The target is a PilZ domain-containing protein from Pontibacillus: MYYKRNEPFRYTFGTPISGVIQKAESEKEPHTYEAKILDLSQHGAKIEVVHTEKWDSDTPVLIQFTLLEEEFVANGIVKWHKLLGSTHLYGLDLETSEEWRKSLINTLKQVARNNL

The starting antibody Fv, with heavy (HC) and light (LC) chains each numbered sequentially: VH: EVQLVESGPALVKPTQTLTLTCSFSGFSLSDSMDAISWIRQPPGKALEWLALILVYKKYSYITYSSSLKTRLTISKDTSKSQVVLTMTNMDPVDTATYYCARIRFSSSRSEYGFDLWGRGTLVTVSS VL: QPVLTQPPSASGTPGQRVTISCSGSSSIFSSYGVSWYQQVPGTAPKLLIYGSTKRASGVPDRFSGSKSATSASLAISGLQSEDEADYYCAAGTVSGLLATVFGGGTKLTVL

Folding the sequences together gives this model.
Amino acid sequence: MYYKRNEPFRYTFGTPISGVIQKAESEKEPHTYEAKILDLSQHGAKIEVVHTEKWDSDTPVLIQFTLLEEEFVANGIVKWHKLLGSTHLYGLDLETSEEWRKSLINTLKQVARNNL
Amino acid sequence: EVQLVESGPALVKPTQTLTLTCSFSGFSLSDSMDAISWIRQPPGKALEWLALILVYKKYSYITYSSSLKTRLTISKDTSKSQVVLTMTNMDPVDTATYYCARIRFSSSRSEYGFDLWGRGTLVTVSS
Amino acid sequence: QPVLTQPPSASGTPGQRVTISCSGSSSIFSSYGVSWYQQVPGTAPKLLIYGSTKRASGVPDRFSGSKSATSASLAISGLQSEDEADYYCAAGTVSGLLATVFGGGTKLTVL
């Protein structure tokens, strides 16, 4: 069986960027959490959230962050969770459009160039 | 044709609960990253943002104005192509034209702004 | 709650260039794009500018936007009588996901 894999562009931030995340609401009182984004790709993110309830796998979320004055908003699903010391780490799968992915990659290339 | 239409009572007494409906046509909220927001404007005064609901598939994401959030509830009824706002404990200072407006997303929230507005509905609060 | 401050009024004569300012904190303007709206009396607002500098579809190129660390500006060149309206800026805030704040508005008079 022939297997061919395209490697997605994945960026690990030297200093995590700040964003906000909300779990999909089934109740009247929405709660928005601050998130630290550790790495980011066209289809995924690794984040830290402090002092939140544990989210199980398949929890739907909406994440918002800004890179170089470009605002990004994406739906996602929690894929895994780890408790590292006092920090909750989540891996997210992001559901993204082609336009969103193109804009992200162009912005991440600029981030990388500016940090060289 | 793409449009938003606000409906609700023109007159409300103090302490009553206001219910407003935003009926939309010509687009669907569930398959796009579209949001509906409520904005009000007292006569002769500035626009004030109230609430937002973003719908994606069966999920909803909601944000309220921090100063009014204890009085506000926003919800959707996608089977009727409607978004509903309720505001409790109405007072004469809440007299305003109430608008619903749409944000569409692509790569960035700021790329579209509030690109579609209803005509607004005037709500007067008096005894 | 963050505040966007606009002058309450502005004026100009036909053919002139007029600038309307929108001032706020550096945390807002470093993190969020600014949008601008025109409101003709008795009508709903209309989007003019989004992403601080981009014109909405159908908006004449004599309308332009710019942003700095603590302020944004709407410029109208070649001022025309139909530009007489109220103008509002808007931006995101950190108070919640997709939360928005509007400026106090500027009434533009064309003399």
């Amino acid at each position: 069986m022939y297997y061919k894999r395209n490697e997605p562009f994945r960026y690990t931030f030297g200093t995590p960027i700040s964003g906000v995340i909300q779990k999909a609401e089934s109740e009247k009182e929405p709660h928005t959490y601050e998130a630290k984004i550790l790495d980011l790709s066209q289809h995924g993110a690794k984040i830290e959230v402090v002092h939140t309830e544990k989210w199980d796998s398949d929890t739907p979320v909406l994440i918002q962050f800004t890179l170089l004055e470009e605002e990004f908003v994406a739906n996602g699903i929690v894929k895994w969770h780890k408790l590292l010391g006092s920090t909750h780490l989540y891996g997210l799968d992001l559901e993204t459009s082609e336009e969103w992915r193109k804009s992200l990659i162009n912005t991440l290339k600029q981030v990388a160039r500016n940090n060289l | 044709e793409v449009q938003l239409v606000e409906s609700g009572p023109a007159l409300v007494k103090p302490t009553q609960t206001l219910t407003l409906t935003c009926s939309f046509s010509g687009f669907s909220l569930s398959d796009s990253m579209d949001a509906i927001s409520w904005i009000r404007q007292p006569p002769g005064k500035a626009l004030e943002w109230l609430a937002l609901i973003l719908v994606y598939k069966k999920y909803s994401y909601i944000t309220y104005s921090s100063s009014l959030k204890t009085r506000l509830t926003i919800s959707k009824d996608t089977s009727k192509s409607q978004v509903v706002l309720t505001m409790t404990n109405m007072d004469p200072v809440d007299t305003a034209t109430y608008y619903c407006a749409r944000i569409r997303f692509s790569s960035s929230r700021s790329e579209y702004g509030f690109d579609l507005w209803g005509r607004g509905t005037l709500v007067t609060v008096s005894s | 709650q963050p505040v966007l401050t606009q002058p309450p009024s502005a004026s100009g004569t036909p053919g002139q260039r007029v600038t309307i300012s929108c001032s706020g904190s550096s945390s807002i303007f470093s993190s969020y794009g600014v949008s601008w709206y025109q409101q003709v009396p008795g009508t709903a607002p209309k989007l003019l500018i989004y992403g601080s500098t981009k014109r909405a579809s159908g908006v004449p190129d004599r309308f332009s936007g710019s942003k700095s660390a603590t302020s944004a500006s709407l410029a109208i060149s070649g001022l025309q009588s139909e530009d007489e309206a109220d103008y509002y800026c808007a931006a995101g805030t950190v108070s919640g996901l997709l939360a928005t704040v509007f400026g106090g508005g500027t009434k533009l008079t064309v003399l």

All structures and binding outcomes here are computational predictions, and none was measured experimentally.

The first variant swapped LC Tyr32 to Lys, Val94 to Pro and Gly96 to Ile. Tyr32 had grazed target Gln64 and Glu71, Gly96 had brushed target Thr32, and Val94 had no stable contact. The variant ranked about level with the starting design, which remained the parent. LC Lys32 formed a salt bridge with Glu71, but backbone hydrogen bonds to target Gln22 and Gln64 were lost elsewhere, perhaps cancelling the gain.

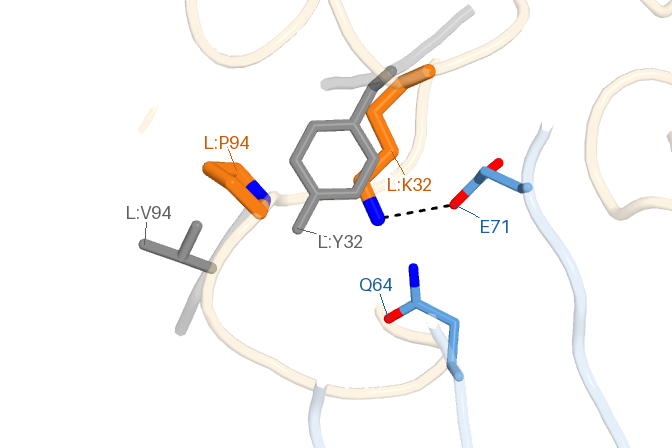
LC Tyr32 to Lys and Val94 to Pro with target Gln64 and Glu71; old side chains are gray, new ones orange and target residues blue. Only one of the repeated predictions is pictured each time, with dashes for its possible hydrogen bonds; the text follows the consensus of the predictions, so the two can differ.

Next came HC Tyr59 to His and Ser108 to Thr, with LC Ser31 to Lys and Leu97 to Phe. On the target, Tyr59 had rested against Ala24 and Pro60, Ser108 had grazed Glu71, the Ser31 backbone had bonded to Thr66, and Leu97 had covered Val20, Gln22, Leu62 and Gln64. Predicted affinity fell sharply. No reliable pose emerged, so crowding by the larger Phe is only a guess.

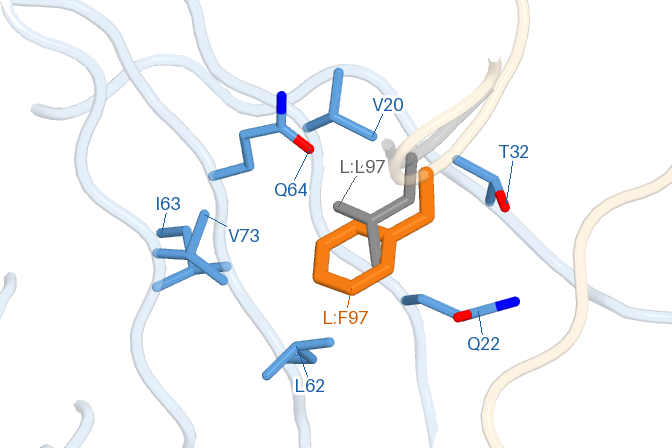
LC Leu97 to Phe, with target Val20, Gln22, Leu62 and Gln64.

HC Tyr61 to Leu was paired with LC Ser30 to Phe. Tyr61, in CDR-H2, had lain against target Gln22, Lys23, Ala24, Val61 and Leu62 and hydrogen-bonded to the Val61 backbone, while Ser30 had only skimmed target Glu69. The pair ranked far lower and could not be placed with confidence. Losing the well-connected tyrosine seemed the likelier cause.

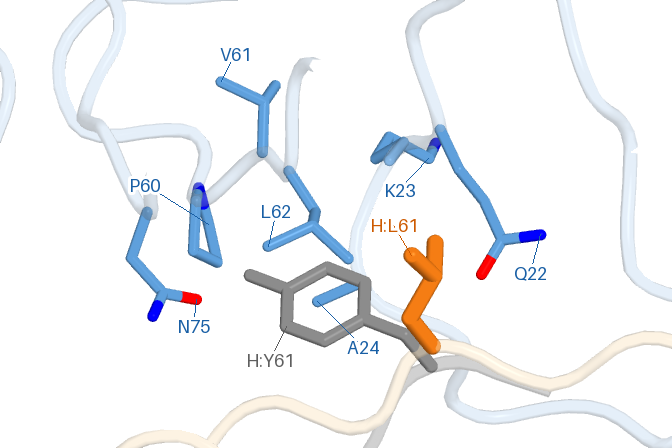
HC Tyr61 to Leu, overlaid on the parent's pose, with target Gln22, Ala24, Val61 and Leu62.

Another variant changed the same HC Tyr61 to Asn, along with HC Ser108 to Arg and both LC Ser31 and Gly96 to Gln, positions that had met target Glu71, Thr66 and Thr32, respectively. It underperformed badly in silico. Its binding mode was uncertain, though Asn would be expected to cover much less surface than an aromatic ring.

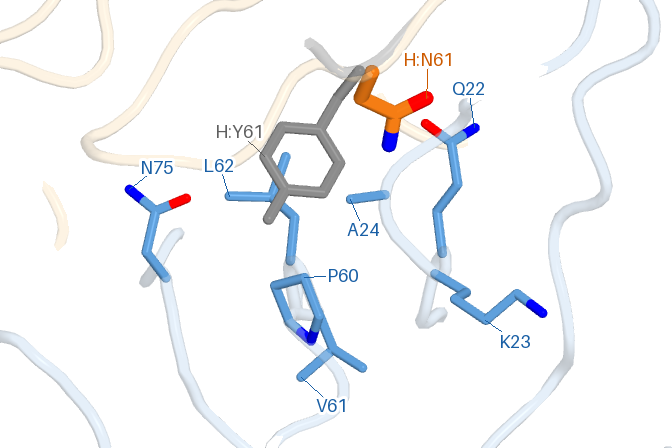
HC Tyr61 to Asn, overlaid on the parent's pose, with target Lys23, Ala24, Val61 and Leu62.

Within CDR-H2, HC Tyr56 went to Asn, Ser60 to Ile and Tyr61 to Trp. Tyr56 had leaned on target Asn75 and Glu95, hydrogen-bonding to the latter, and Ser60 had paired backbones with target Glu25. This variant was predicted to bind far worse. Without a trustworthy pose the swaps could not be disentangled, but keeping HC position 61 aromatic did not suffice here.

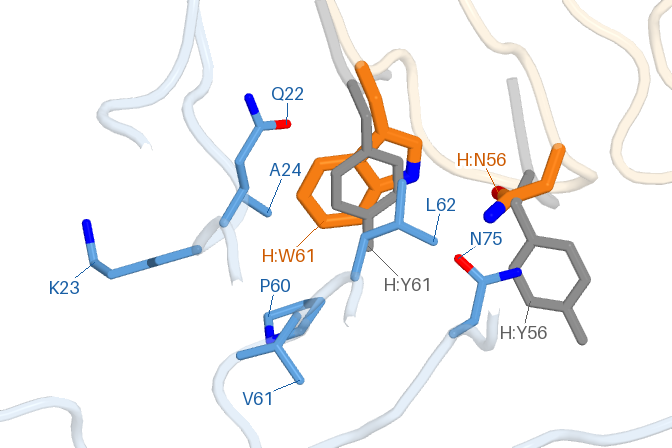
HC Tyr61 to Trp and Tyr56 to Asn, with target Ala24, Val61, Leu62 and Asn75.

In CDR-H3, HC Ile103 to Asn came with Ser108 to Gly and Glu111 to Gly. Only Ser108 had reached the target, lightly, at Glu71. The modelled interface improved, and this became the parent. The HC Gly108 backbone now hydrogen-bonded to target Trp100 and the Val73 backbone, HC Ser107 engaged target Glu99, and HC Lys69 formed a salt bridge with target Glu29. Glycine may have let the loop approach more closely, although its contribution was not isolated.

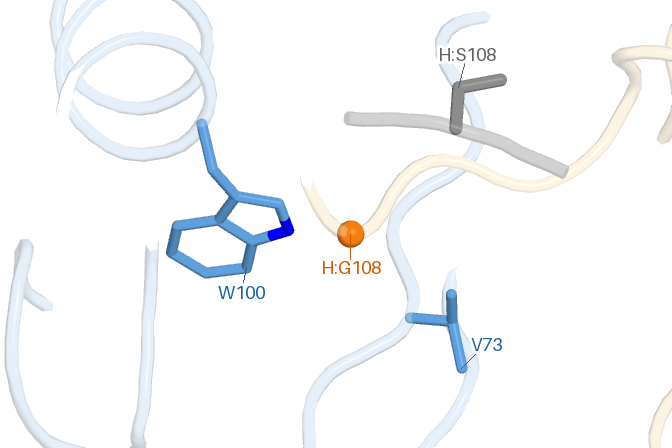
HC Ser108 to Gly with target Val73 and Trp100, the old binder overlaid on the new pose.

HC Phe105 to Tyr was then combined with LC Tyr32 to Asn. Phe105 had sat on target Val73, and Tyr32 at the fringe of target Gln64 and Glu71. Predicted affinity was essentially unchanged, and the parent was kept. HC Tyr105 still covered Val73 and LC Asn32 brushed target Thr66. The links to target Glu29 and Glu99 vanished, suggesting that they mattered little.

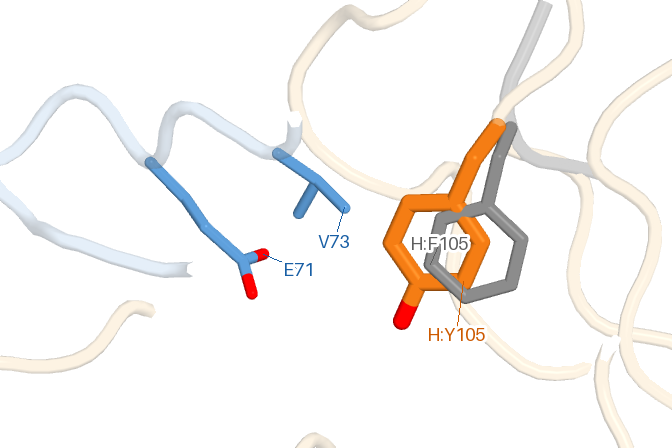
HC Phe105 to Tyr, with target Glu71 and Val73.

The next swaps were HC Met33 to Ser and Arg109 to Tyr. Met33, in CDR-H1, had contacted target Val73. Arg109 had made a salt bridge with target Glu70, lain against Phe72, and hydrogen-bonded to Ser103 and the Glu71 backbone. The variant ranked lower. HC Tyr109 found no lasting partner, Ser33 only grazed target Asn75, and HC Gly108 lost its backbone bonds. Arginine's reach and charge probably helped pin the loop, though losing methionine's packing may also have hurt.

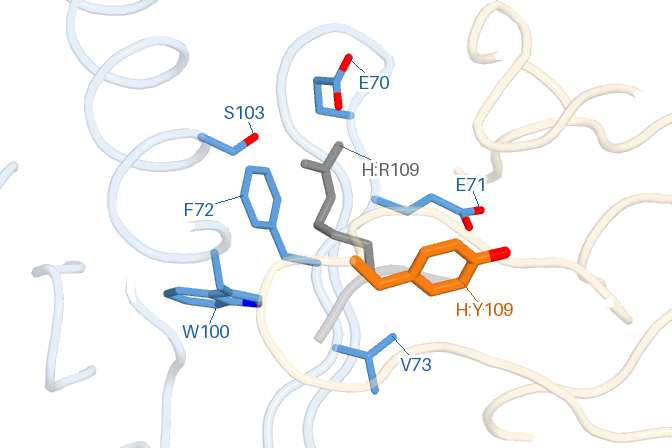
HC Arg109 to Tyr, with target Glu70, Glu71, Phe72 and Ser103.

HC Phe105 to Leu, at the contact with target Val73, was tried with LC Val94 to Pro, where the valine had no steady partner. The pair outperformed the parent in silico and was carried forward. HC Leu105 kept the Val73 contact, while LC Pro94 just reached target Val20 and LC Leu97 slipped off it. These small changes do not explain the gain.

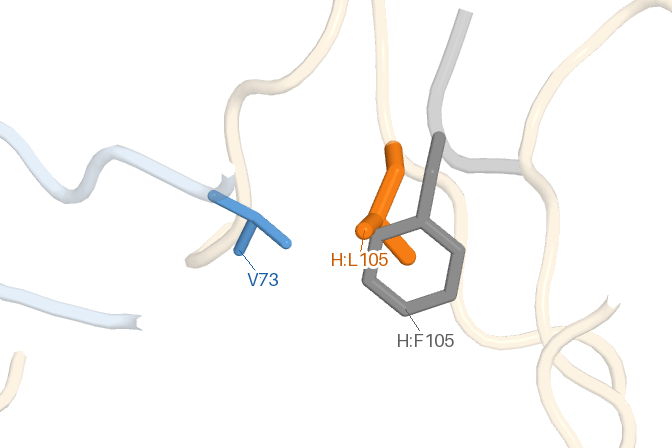
HC Phe105 to Leu, with target Val73.

HC Tyr59 to Ile and LC Tyr32 to His followed. The first tyrosine had covered target Ala24 and Pro60, and the second had skimmed Gln64 and Glu71. The modelled interface deteriorated. HC Ile59 kept both partners and LC His32 stayed peripheral, but HC Tyr61 lost its bond to the target Val61 backbone. The Tyr59 ring may have helped position its neighbour.

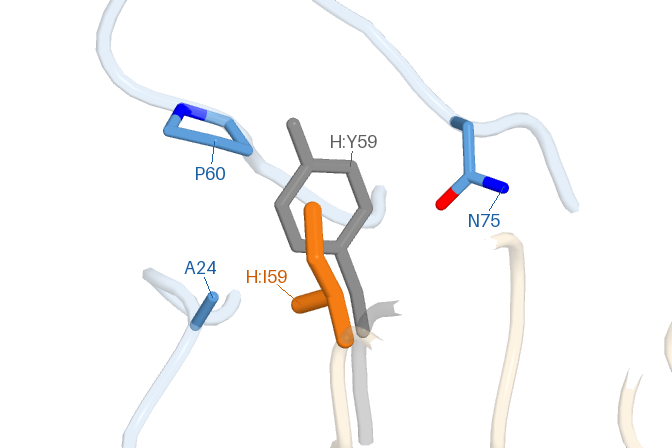
HC Tyr59 to Ile, with target Ala24, Pro60 and Asn75.

An LC-only variant took Tyr32 to Leu, Pro94 to Leu and Leu97 to Ile. Tyr32 had lightly met target Gln64 and Glu71, Pro94 had grazed Val20, and Leu97 had rested on Leu62. Predicted affinity fell. Yet LC Leu32 now packed against target Gln64, Leu94 against Gly19, Val20 and Glu34, and Ile97 against Val20, Gln22 and Leu62. The contacts offered no clear reason for the decline.

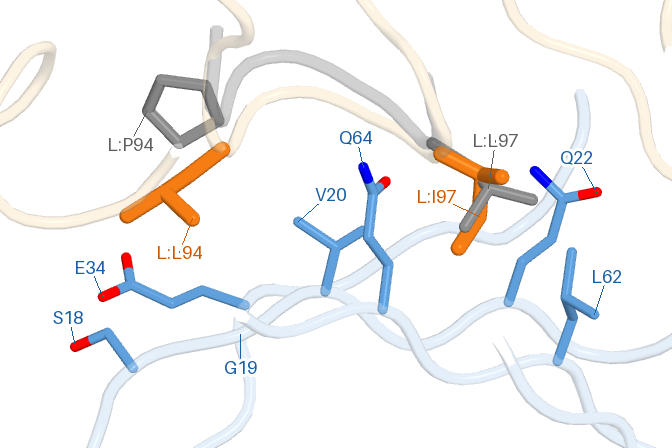
LC Leu97 to Ile and Pro94 to Leu, with target Val20, Gln22, Glu34 and Leu62.

HC Phe114 to Ile was joined by LC Tyr32 to Lys, Thr93 to Asp and Gly96 to Ile. Phe114 and Thr93 had lacked stable target contacts, Tyr32 had the same light ones, and Gly96 had skimmed target Val20, Thr32 and Gln64. The variant ranked higher and became the parent. LC Lys32 formed a salt bridge with target Glu71, HC Ser110 bonded to Gln64, and LC Leu97 regained Val20 and made a backbone bond to Thr32. Charge pairing plausibly helped, but LC Lys32 and Ile96 had also appeared in the neutral first variant, so any benefit seemed to depend on context.

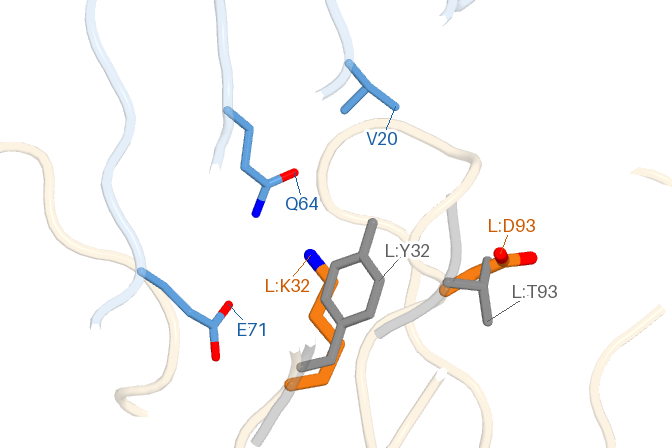
LC Tyr32 to Lys and Thr93 to Asp, with target Val20, Gln64 and Glu71.

HC Lys57 to Asn was coupled with Tyr61 to Met. Lys57 had paired with target Glu95, and Tyr61, besides its packing, now hydrogen-bonded to target Asn75 as well as the Val61 backbone. Binding was predicted to be much worse. HC Asn57 scarcely reached Glu95, and Met61 kept target Ala24, Val61 and Leu62 but neither hydrogen bond. Nonpolar contact apparently could not make up for the polar links lost at the two sites.

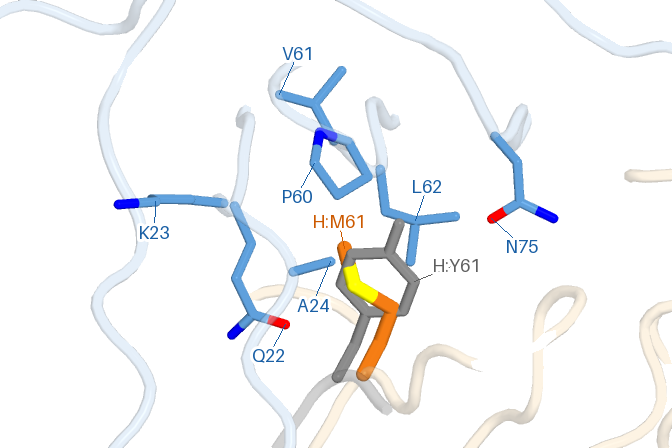
HC Tyr61 to Met, with target Ala24, Val61, Leu62 and Asn75.

HC Gly108 to Asn came with LC Leu98 to Arg. Gly108 had bonded to target Val73 and Trp100, while Leu98 had held target Gln64 through packing and a backbone bond. The variant ranked far lower. The pose shifted and those bonds disappeared, leaving HC Asn108 against target Glu70 and LC Arg98 bonded to target Gln22. Either larger side chain could have upset the close backbone fit.

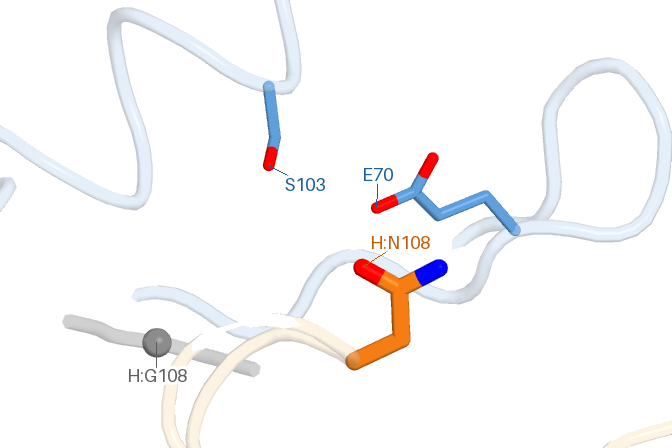
HC Gly108 to Asn with target Glu70 and Ser103, the old binder overlaid on the new pose.

The best design carried HC Asn103, Leu105, Gly108, Gly111 and Ile114 with LC Lys32, Asp93, Pro94 and Ile96. It ranked far higher than the start, with a confidently modelled interface.

Its sequence: VH: EVQLVESGPALVKPTQTLTLTCSFSGFSLSDSMDAISWIRQPPGKALEWLALILVYKKYSYITYSSSLKTRLTISKDTSKSQVVLTMTNMDPVDTATYYCARNRLSSGRSGYGIDLWGRGTLVTVSS VL: QPVLTQPPSASGTPGQRVTISCSGSSSIFSSKGVSWYQQVPGTAPKLLIYGSTKRASGVPDRFSGSKSATSASLAISGLQSEDEADYYCAAGDPSILLATVFGGGTKLTVL

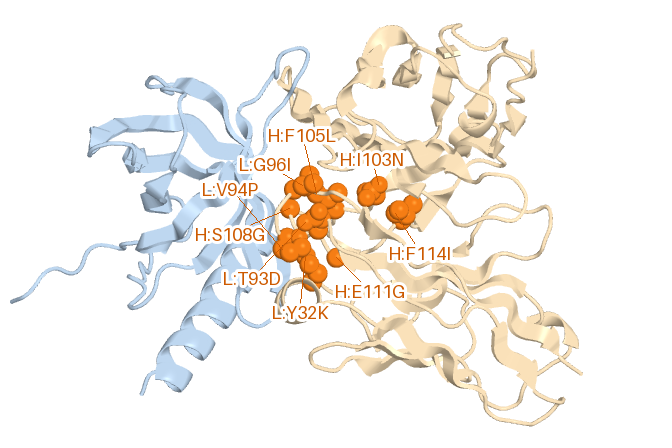
The final complex, with the target pale blue, the binder pale orange and side chains that differ from the start as orange spheres.

Against this target, the predictions favored an intact CDR-H2: HC Tyr61 for both ring packing and hydrogen bonds, Tyr59 over target Ala24 and Pro60, and Tyr56 and Lys57 at target Glu95. They favored a close backbone approach at HC Gly108, and positive charges, HC Arg109 and LC Lys32, facing target Glu70 and Glu71. Nonpolar side chains suited the target's strands, with HC Met33 and Leu105 on Val73, and LC Leu97 and Leu98 around Leu62 and Gln64. Although every swap was made alongside others, the models argued against replacing HC Tyr61, Gly108 or Arg109, and against assuming that more packing means a better design.